Biochemist: The target is an ImmA/IrrE family metallo-endopeptidase from Brevibacterium.

Target sequence: MYHPWNTLRDQPDLTLHWANLPPPFHAVTDGEAIWLHDRLLQVERRCALAHELVHVERGTHCVDDAEETRVRRITAQRLIDTGDLIDTLKWAHTVEEAADELWVTPAVLQDRLLALSPVEKAMINHAIQTAWHQEH

Starting minibinder: PYRYYSERSEEERIEEAEELIELAEEFMEDGEQNANESGNPGVLIQARPILRIILHFILSYIRERMRS

Here is the predicted structure of the unmutated complex.
Amino acid sequence: MYHPWNTLRDQPDLTLHWANLPPPFHAVTDGEAIWLHDRLLQVERRCALAHELVHVERGTHCVDDAEETRVRRITAQRLIDTGDLIDTLKWAHTVEEAADELWVTPAVLQDRLLALSPVEKAMINHAIQTAWHQEH
Amino acid sequence: PYRYYSERSEEERIEEAEELIELAEEFMEDGEQNANESGNPGVLIQARPILRIILHFILSYIRERMRS
Repeated sequence: MYHPWNTLRDQPDLTLHWANLPPPFHAVTDGEAIWLHDRLLQVERRCALAHELVHVERGTHCVDDAEETRVRRITAQRLIDTGDLIDTLKWAHTVEEAADELWVTPAVLQDRLLALSPVEKAMINHAIQTAWHQEH
Repeated sequence: PYRYYSERSEEERIEEAEELIELAEEFMEDGEQNANESGNPGVLIQARPILRIILHFILSYIRERMRS
């Protein structure tokens, strides 16, 4: 499991701050510091920190909508590996169940679905066929 | 200079809903093809969990818009 708090500890030049950020912001970074909104749930903090760490890592000066989409999808792929996603999709009936099992927000789960590669789509289809054969 | 994490914009939600619809169509089409090739409609039933999850995201967006 990916632990963004460990990644943060391994970067001594980054500082973490808590702030009352204005809506709709959950987090902000300038590349040297990360501010997290002080009223986030623990799962929201995990997702927000992971997102800002991807921004810091990529170092893009000007973040347009395409870059932000790229960051969200990379973040979701780090937080949810393919195997855990497939295993969860076999049984989860609601977004809330799936997101809770994967320890992410629903927004991150959506990003993960939007980030599926052709290979991952094939793996999901195969797992669905295998589950049917095991029931019969 | 600042890089932020926030809620999706309206334009982003529309684009993502369109992509989610396309994703759902892909799984429906693959399920139909596999059911036809195997002669087994049970494959379509097994695809329902992922389709339900994808549909939930699409419907949540629509419901939110209808209440605003």

Structural biologist: Every structure and every mutation's effect here is computed, not measured.

Biochemist: The first candidate has E7D and F27Y. Binder Glu7 meets target Pro24, and binder Phe27 rests against target Lys121, Ile124 and Asn125. How does recognition change?

Structural biologist: It is predicted to worsen. Asp7 only grazes Pro24, and Tyr27 loses Lys121. The shorter acid or the added hydroxyl could be responsible.

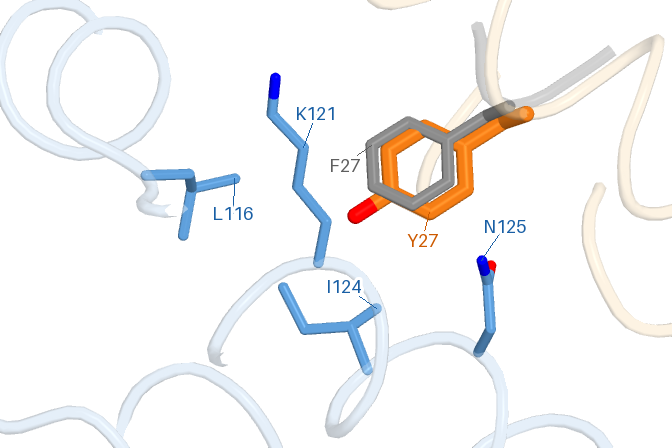
F27Y near target Leu116, Lys121, Ile124 and Asn125, with the old side chain gray, the new one orange and target residues blue. In every panel, a dashed line is a polar contact in that particular model; the description keeps to bonds found in a majority of the models.

Biochemist: Take A47M, I53L and F57R. In the binder's second helix, Ala47 brushes target Ile128, Ile53 meets Thr94 and Val95, and Phe57 contacts Val95, Pro106, Leu109, Gln110 and Leu113. Worth synthesizing for tighter binding?

Structural biologist: Probably not; predicted binding is about unchanged. Met47 adds little, while Leu53 also reaches target Ala92 and His93. Arg57 forms a salt bridge with Glu96 and a hydrogen bond to Gln110, perhaps offsetting lost hydrophobic contact.

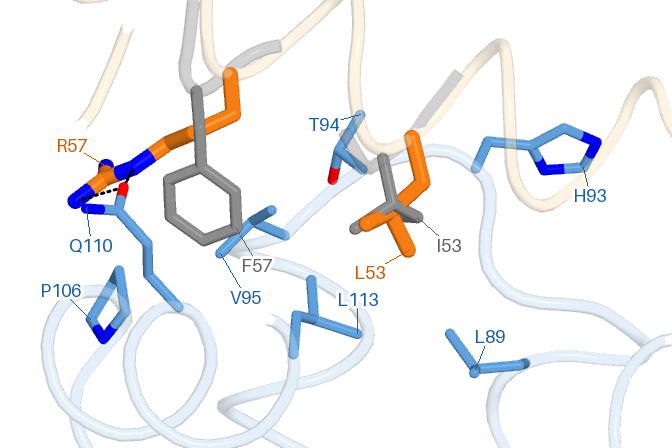
F57R and I53L near target His93, Thr94, Val95 and Gln110.

Biochemist: What about L20K, N34D and A47H? Binder Leu20 lies against target Gln110 and Leu114, while Asn34 and Ala47 skim Gln129 and Ile128. Does this match the starting design?

Structural biologist: It falls far short in the prediction, with no reliable placement on the target. Burying lysine's charge beside Leu114 is a plausible cause, though the other mutations may contribute.

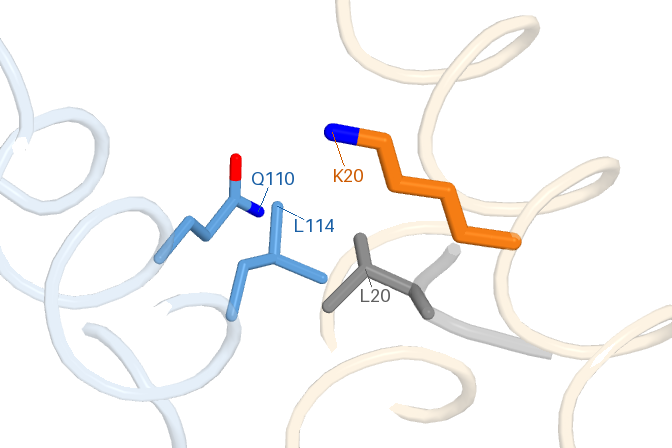
L20K near target Gln110 and Leu114.

Biochemist: Next, R8W and E16V. Binder Arg8 pairs with target Asp111 and hydrogen-bonds to Ala107's backbone; binder Glu16 pairs with Arg72 and hydrogen-bonds to Gln110. What happens to recognition?

Structural biologist: It weakens in the model. Trp8 leans on Arg72 and Val16 on Leu114, but those salt bridges and hydrogen bonds vanish. This charged patch seems to prefer polar partners.

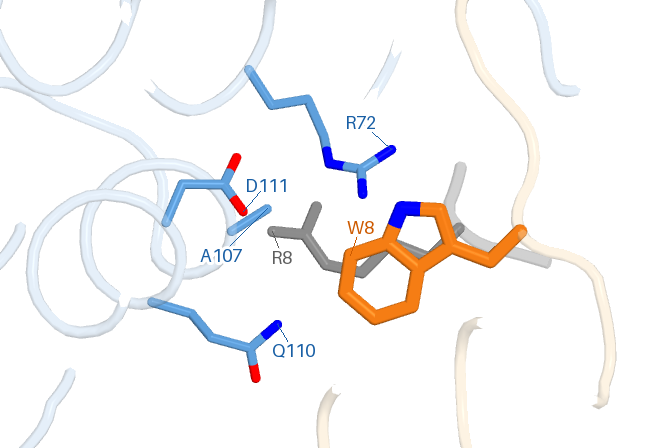
R8W near target Arg72, Ala107, Gln110 and Asp111.

Biochemist: Would you make Y2V, E19D and L23Q together? Binder Tyr2 touches target Val28 and Asp30, Glu19 pairs with Arg73, and Leu23 sits among Leu113, Leu116 and Lys121.

Structural biologist: No, predicted binding is far worse, and the binder finds no convincing position. Glutamine may suit those leucines poorly, and shortening the other side chains may add to the loss.

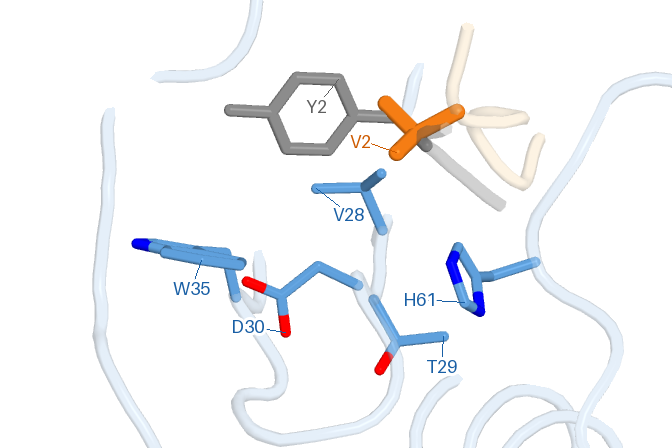
Y2V near target Val28, Asp30 and Trp35.

Biochemist: Consider S6N with I53L. Binder Ser6 contacts target Pro24 and Phe25, and Ile53 contacts Thr94 and Val95. How does this compare with the start?

Structural biologist: It exceeds it in predicted binding and becomes the best design so far. Asn6 meets target His26, Leu53 keeps the same partners, and binder Arg3 gains a salt bridge with Asp65. A resettled N-terminal loop may help, but neither mutation is isolated.

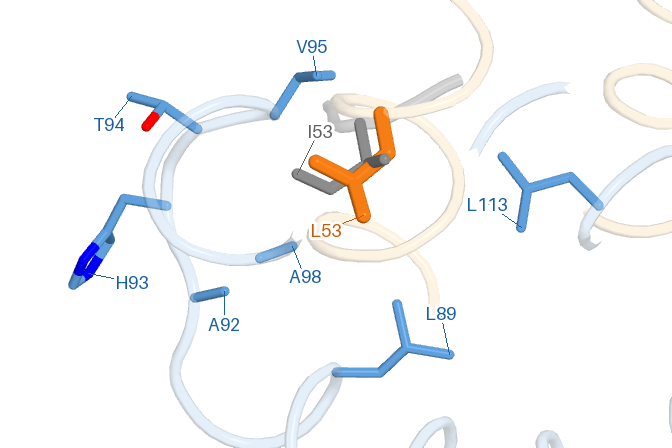
I53L near target His93, Thr94 and Val95.

Biochemist: On that background come E7K, I54L and H56L. Binder Glu7 touches target Phe25 and bonds through its backbone to Arg72, Ile54 grazes Leu113, and His56 meets Val95. How is recognition affected?

Structural biologist: It is predicted to worsen greatly. The leucines keep similar contacts, but Lys7 loosens and binder Arg3 loses Asp65. The loop may be disturbed, though the culprit is uncertain.

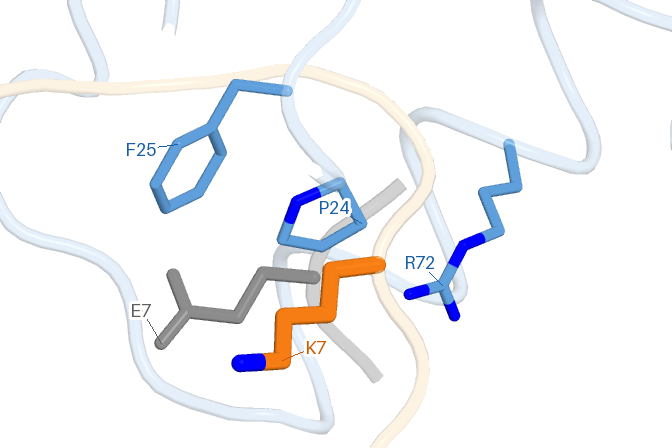
E7K near target Pro24, Phe25 and Arg72.

Biochemist: Are P1G, Y2H and F57L worth synthesizing? Binder Pro1 brushes target His61, Tyr2 contacts Val28, Asp30 and His61, and Phe57 fills the patch between Val95 and Leu113.

Structural biologist: No, this candidate is expected to bind worse. Gly1 and His2 make only glancing contact, and Leu57 loses target Pro106, Leu109 and Leu113. The smaller residues probably cover too little surface.

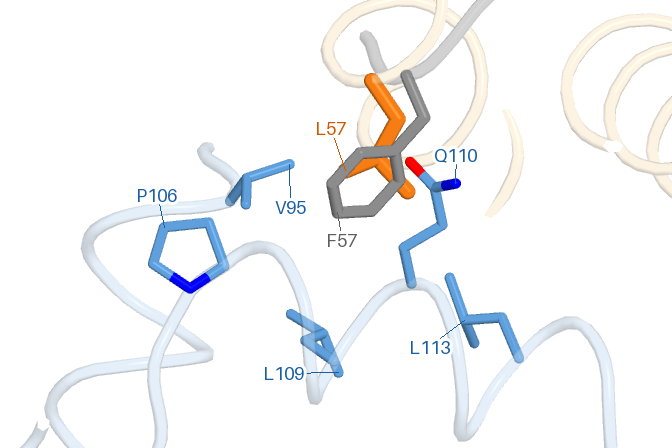
F57L near target Val95, Pro106, Leu109, Gln110 and Leu113.

Biochemist: Now E7V, S9R and L23D. Binder Glu7 sits by target Phe25 and Arg72, Ser9 hydrogen-bonds to Asp65, and Leu23 contacts Leu113 and Lys121. Does binding hold up?

Structural biologist: It falls far short computationally, without a dependable binding position. Both candidates with a polar residue at binder position 23 fare this way, suggesting a hydrophobic requirement, although each carries other mutations.

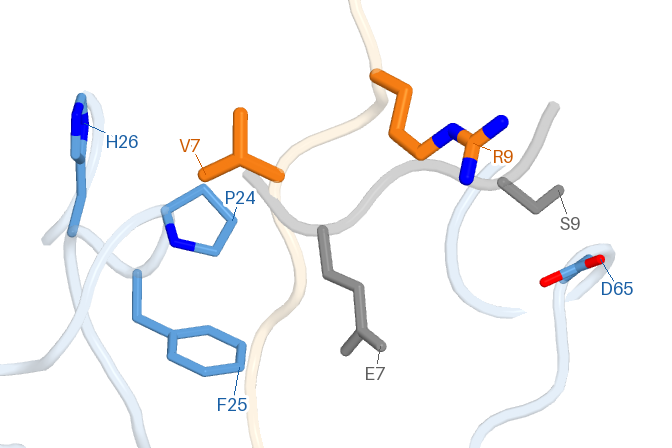
E7V and S9R near target Pro24, Phe25, His26 and Asp65.

Biochemist: How do Y5R, N34Y and I50L alter recognition? Binder Tyr5 makes backbone hydrogen bonds with target His26 and Ala27 and contacts Ala48 and His51. Asn34 skims Gln129, and Ile50 meets Leu89.

Structural biologist: Predicted recognition improves, so all three are carried forward. Arg5 moves to target Phe25, Tyr34 lies against Gln129, and Leu50 keeps Leu89. Binder Tyr4 takes over Tyr5's site, which may explain why losing that ring is tolerated.

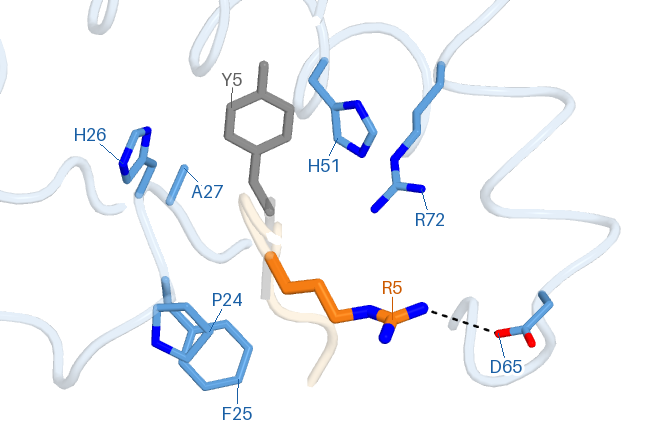
Y5R near target Phe25, His26, Ala27 and His51.

Biochemist: Should I make E12A, E16D and I54D? Binder Glu12 pairs with target Arg72, Glu16 touches Leu114 near Asp111, and Ile54 grazes Leu113.

Structural biologist: No, modelled binding is far worse and the binder shifts. Asp16 pairs with target Arg73, but Ala12 loses Arg72 and Asp54 has no lasting partner. The missing salt bridge, or a charge at a hydrophobic position, could explain it.

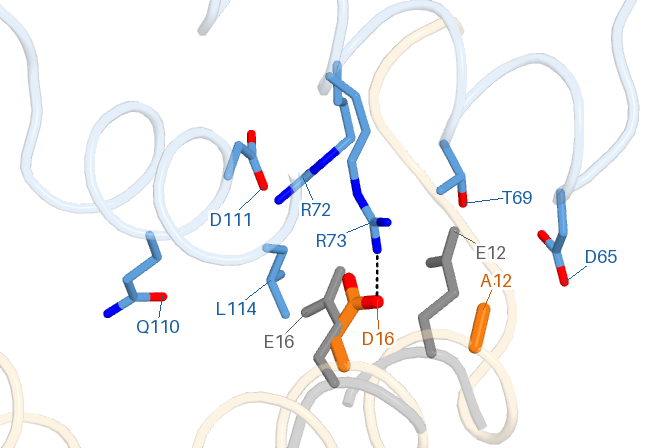
E16D and E12A near target Arg72, Arg73, Asp111 and Leu114.

Biochemist: Take V43H and R52N. Binder Val43 contacts target Ile128 and Gln129, and Arg52 brushes His93. Does this equal the best design so far?

Structural biologist: It is predicted to fall short. Asn52 loses touch with the target, yet His43 keeps its neighbours and adds a hydrogen bond to Asn125. The contacts don't readily explain the decline.

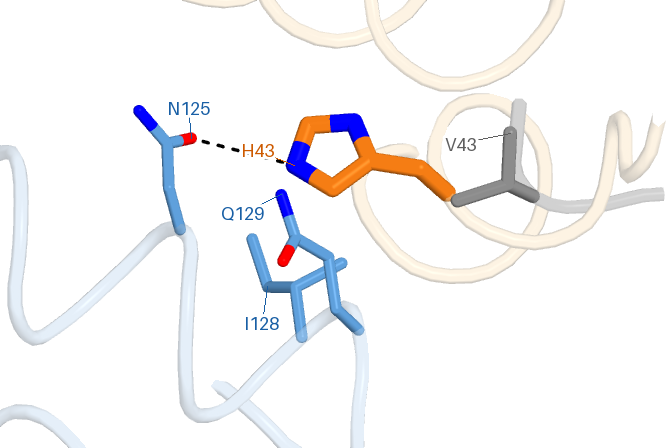
V43H near target Asn125, Ile128 and Gln129.

Biochemist: What do Y4A, F27L and Q46E do to recognition? Binder Tyr4 holds the site around target His26 and His51, Phe27 spans Leu116 to Asn125, and Gln46 hydrogen-bonds to Glu135.

Structural biologist: It deteriorates sharply in the prediction. Ala4 and Leu27 make only faint contact, and Glu46 faces the like charge of target Glu135. Lost aromatic surface and repulsion probably combine.

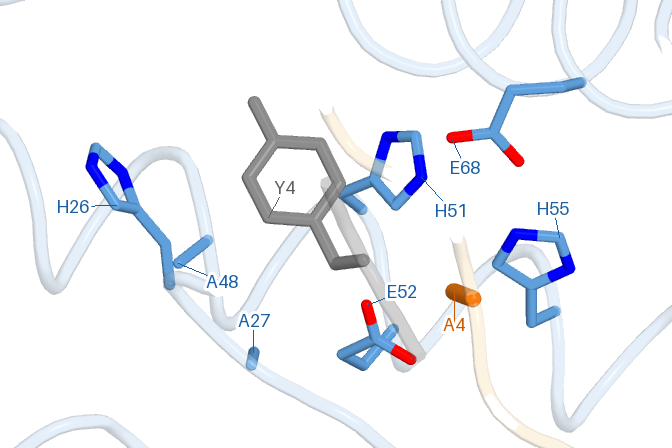
Y4A near target His26, Ala27, Ala48 and His51.

Biochemist: Is E26Q with F57M worth making? Binder Glu26 pairs with target Lys121, and Phe57 still covers the patch including Pro106.

Structural biologist: No, predicted binding is worse. Gln26 reduces the salt bridge to a hydrogen bond, and Met57 loses Pro106 while keeping the rest. Either small sacrifice could matter.

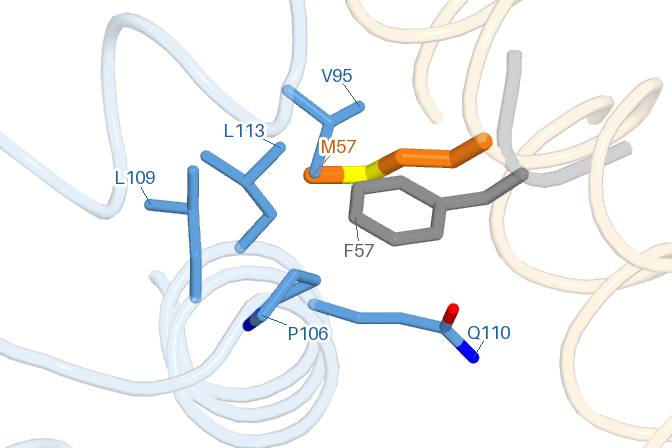
F57M near target Val95, Pro106, Leu109, Gln110 and Leu113.

Biochemist: Next are G42Q, P49R and H56Q. Binder Gly42 skims target Trp132, Pro49 skims Leu89 and Ala92, and His56 touches Val95. Where does this stand against the best design so far?

Structural biologist: It exceeds it in the model, and all three stay. Gln42 rests on Trp132. Arg49 hydrogen-bonds to the target backbone at Leu89, Lys90 and Ala92, and Gln56 does so at His93 and Val95. Satisfying that exposed backbone probably helps, and removing proline may steady the binder's helix.

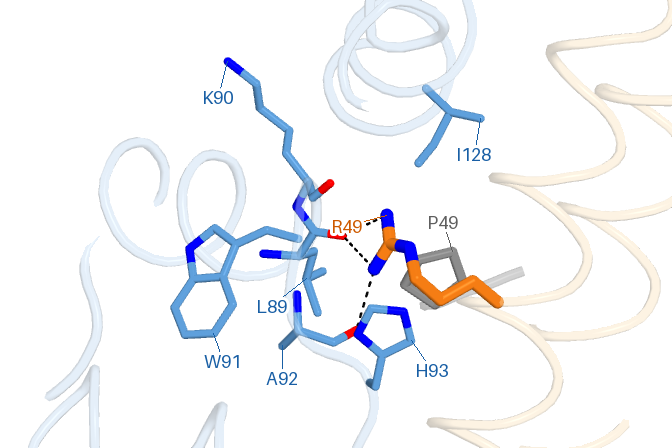
P49R near target Leu89, Lys90, Trp91, Ala92 and His93.

Biochemist: How does recognition respond to E12W and L53Q? Binder Glu12 bonds to target Thr69 and Arg72, and Leu53 sits against Ala92 and Thr94.

Structural biologist: It is predicted to be far worse, with no trustworthy arrangement of the complex. Tryptophan cannot keep the salt bridge and glutamine replaces a hydrophobic contact; either might be decisive.

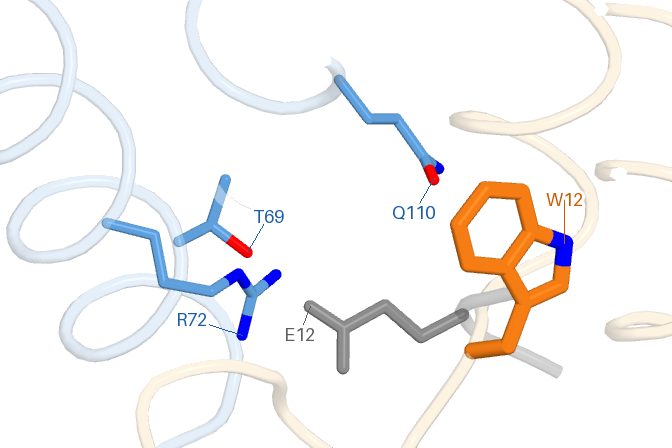
E12W near target Thr69, Arg72 and Gln110.

Biochemist: Would E7R with R13S merit synthesis? Binder Glu7 touches target Pro24, and Arg13 has no consistent partner.

Structural biologist: Probably not; predicted binding is about the same, so neither is kept. Arg7 only brushes target Pro24 and Arg72, and Ser13 stays clear. A positive charge at position 7 seems tolerable here, so charge alone may not explain the E7K candidate.

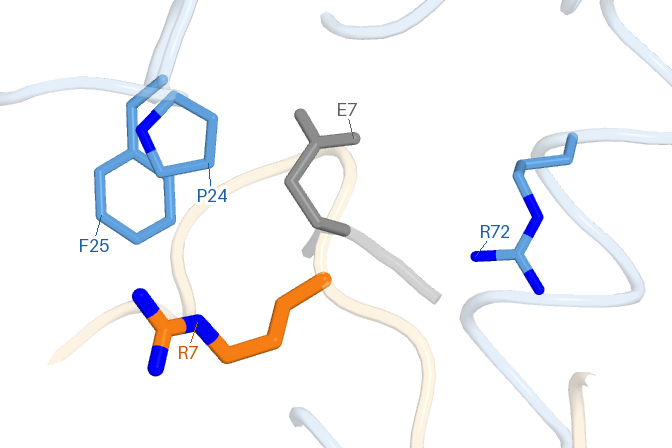
E7R near target Pro24, Phe25 and Arg72.

Biochemist: Which design is best overall, and what does this target want?

Structural biologist: The best carries Y5R, S6N, N34Y, G42Q, P49R, I50L, I53L and H56Q, and is predicted to bind far better than the start, with a confidently modelled interface.

Final sequence: PYRYRNERSEEERIEEAEELIELAEEFMEDGEQYANESGNPQVLIQARRLLRLILQFILSYIRERMRS

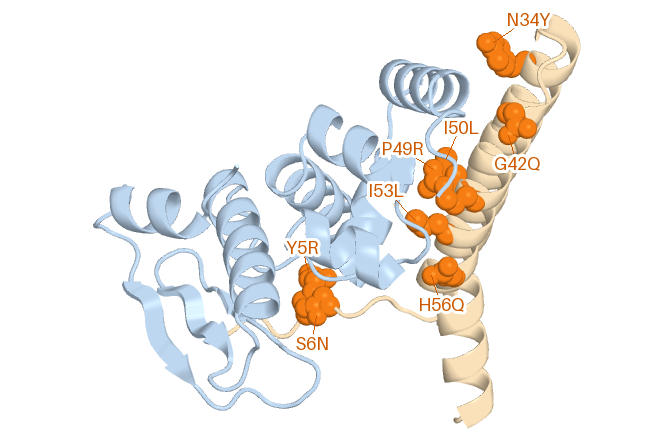
The final complex, with the target pale blue, the binder pale orange and side chains that differ from the start as orange spheres.

Structural biologist: Because the mutations come in groups, single-position preferences are inferences. The predictions favor hydrophobic binder residues Leu20, Leu23 and Phe27 along the target surface from Leu113 to Ile124, Leu50 and Leu53 near target Leu89 and Thr94, and Phe57 between Val95 and Leu113. They favor charge matching too: binder Arg8 with target Asp111, Glu12 with Arg72, Glu19 with Arg73, and Glu26 with Lys121. Long hydrogen-bond donors at binder positions 49 and 56 suit the target backbone from Leu89 to Val95. Tyr2 and Tyr4 appear useful, though their loop's contacts vary between designs.

The predictions argue against polar replacements for Leu20, Leu23 or Leu53, shrinking the aromatic contacts, removing those salt bridges, and placing an acid beside target Glu135.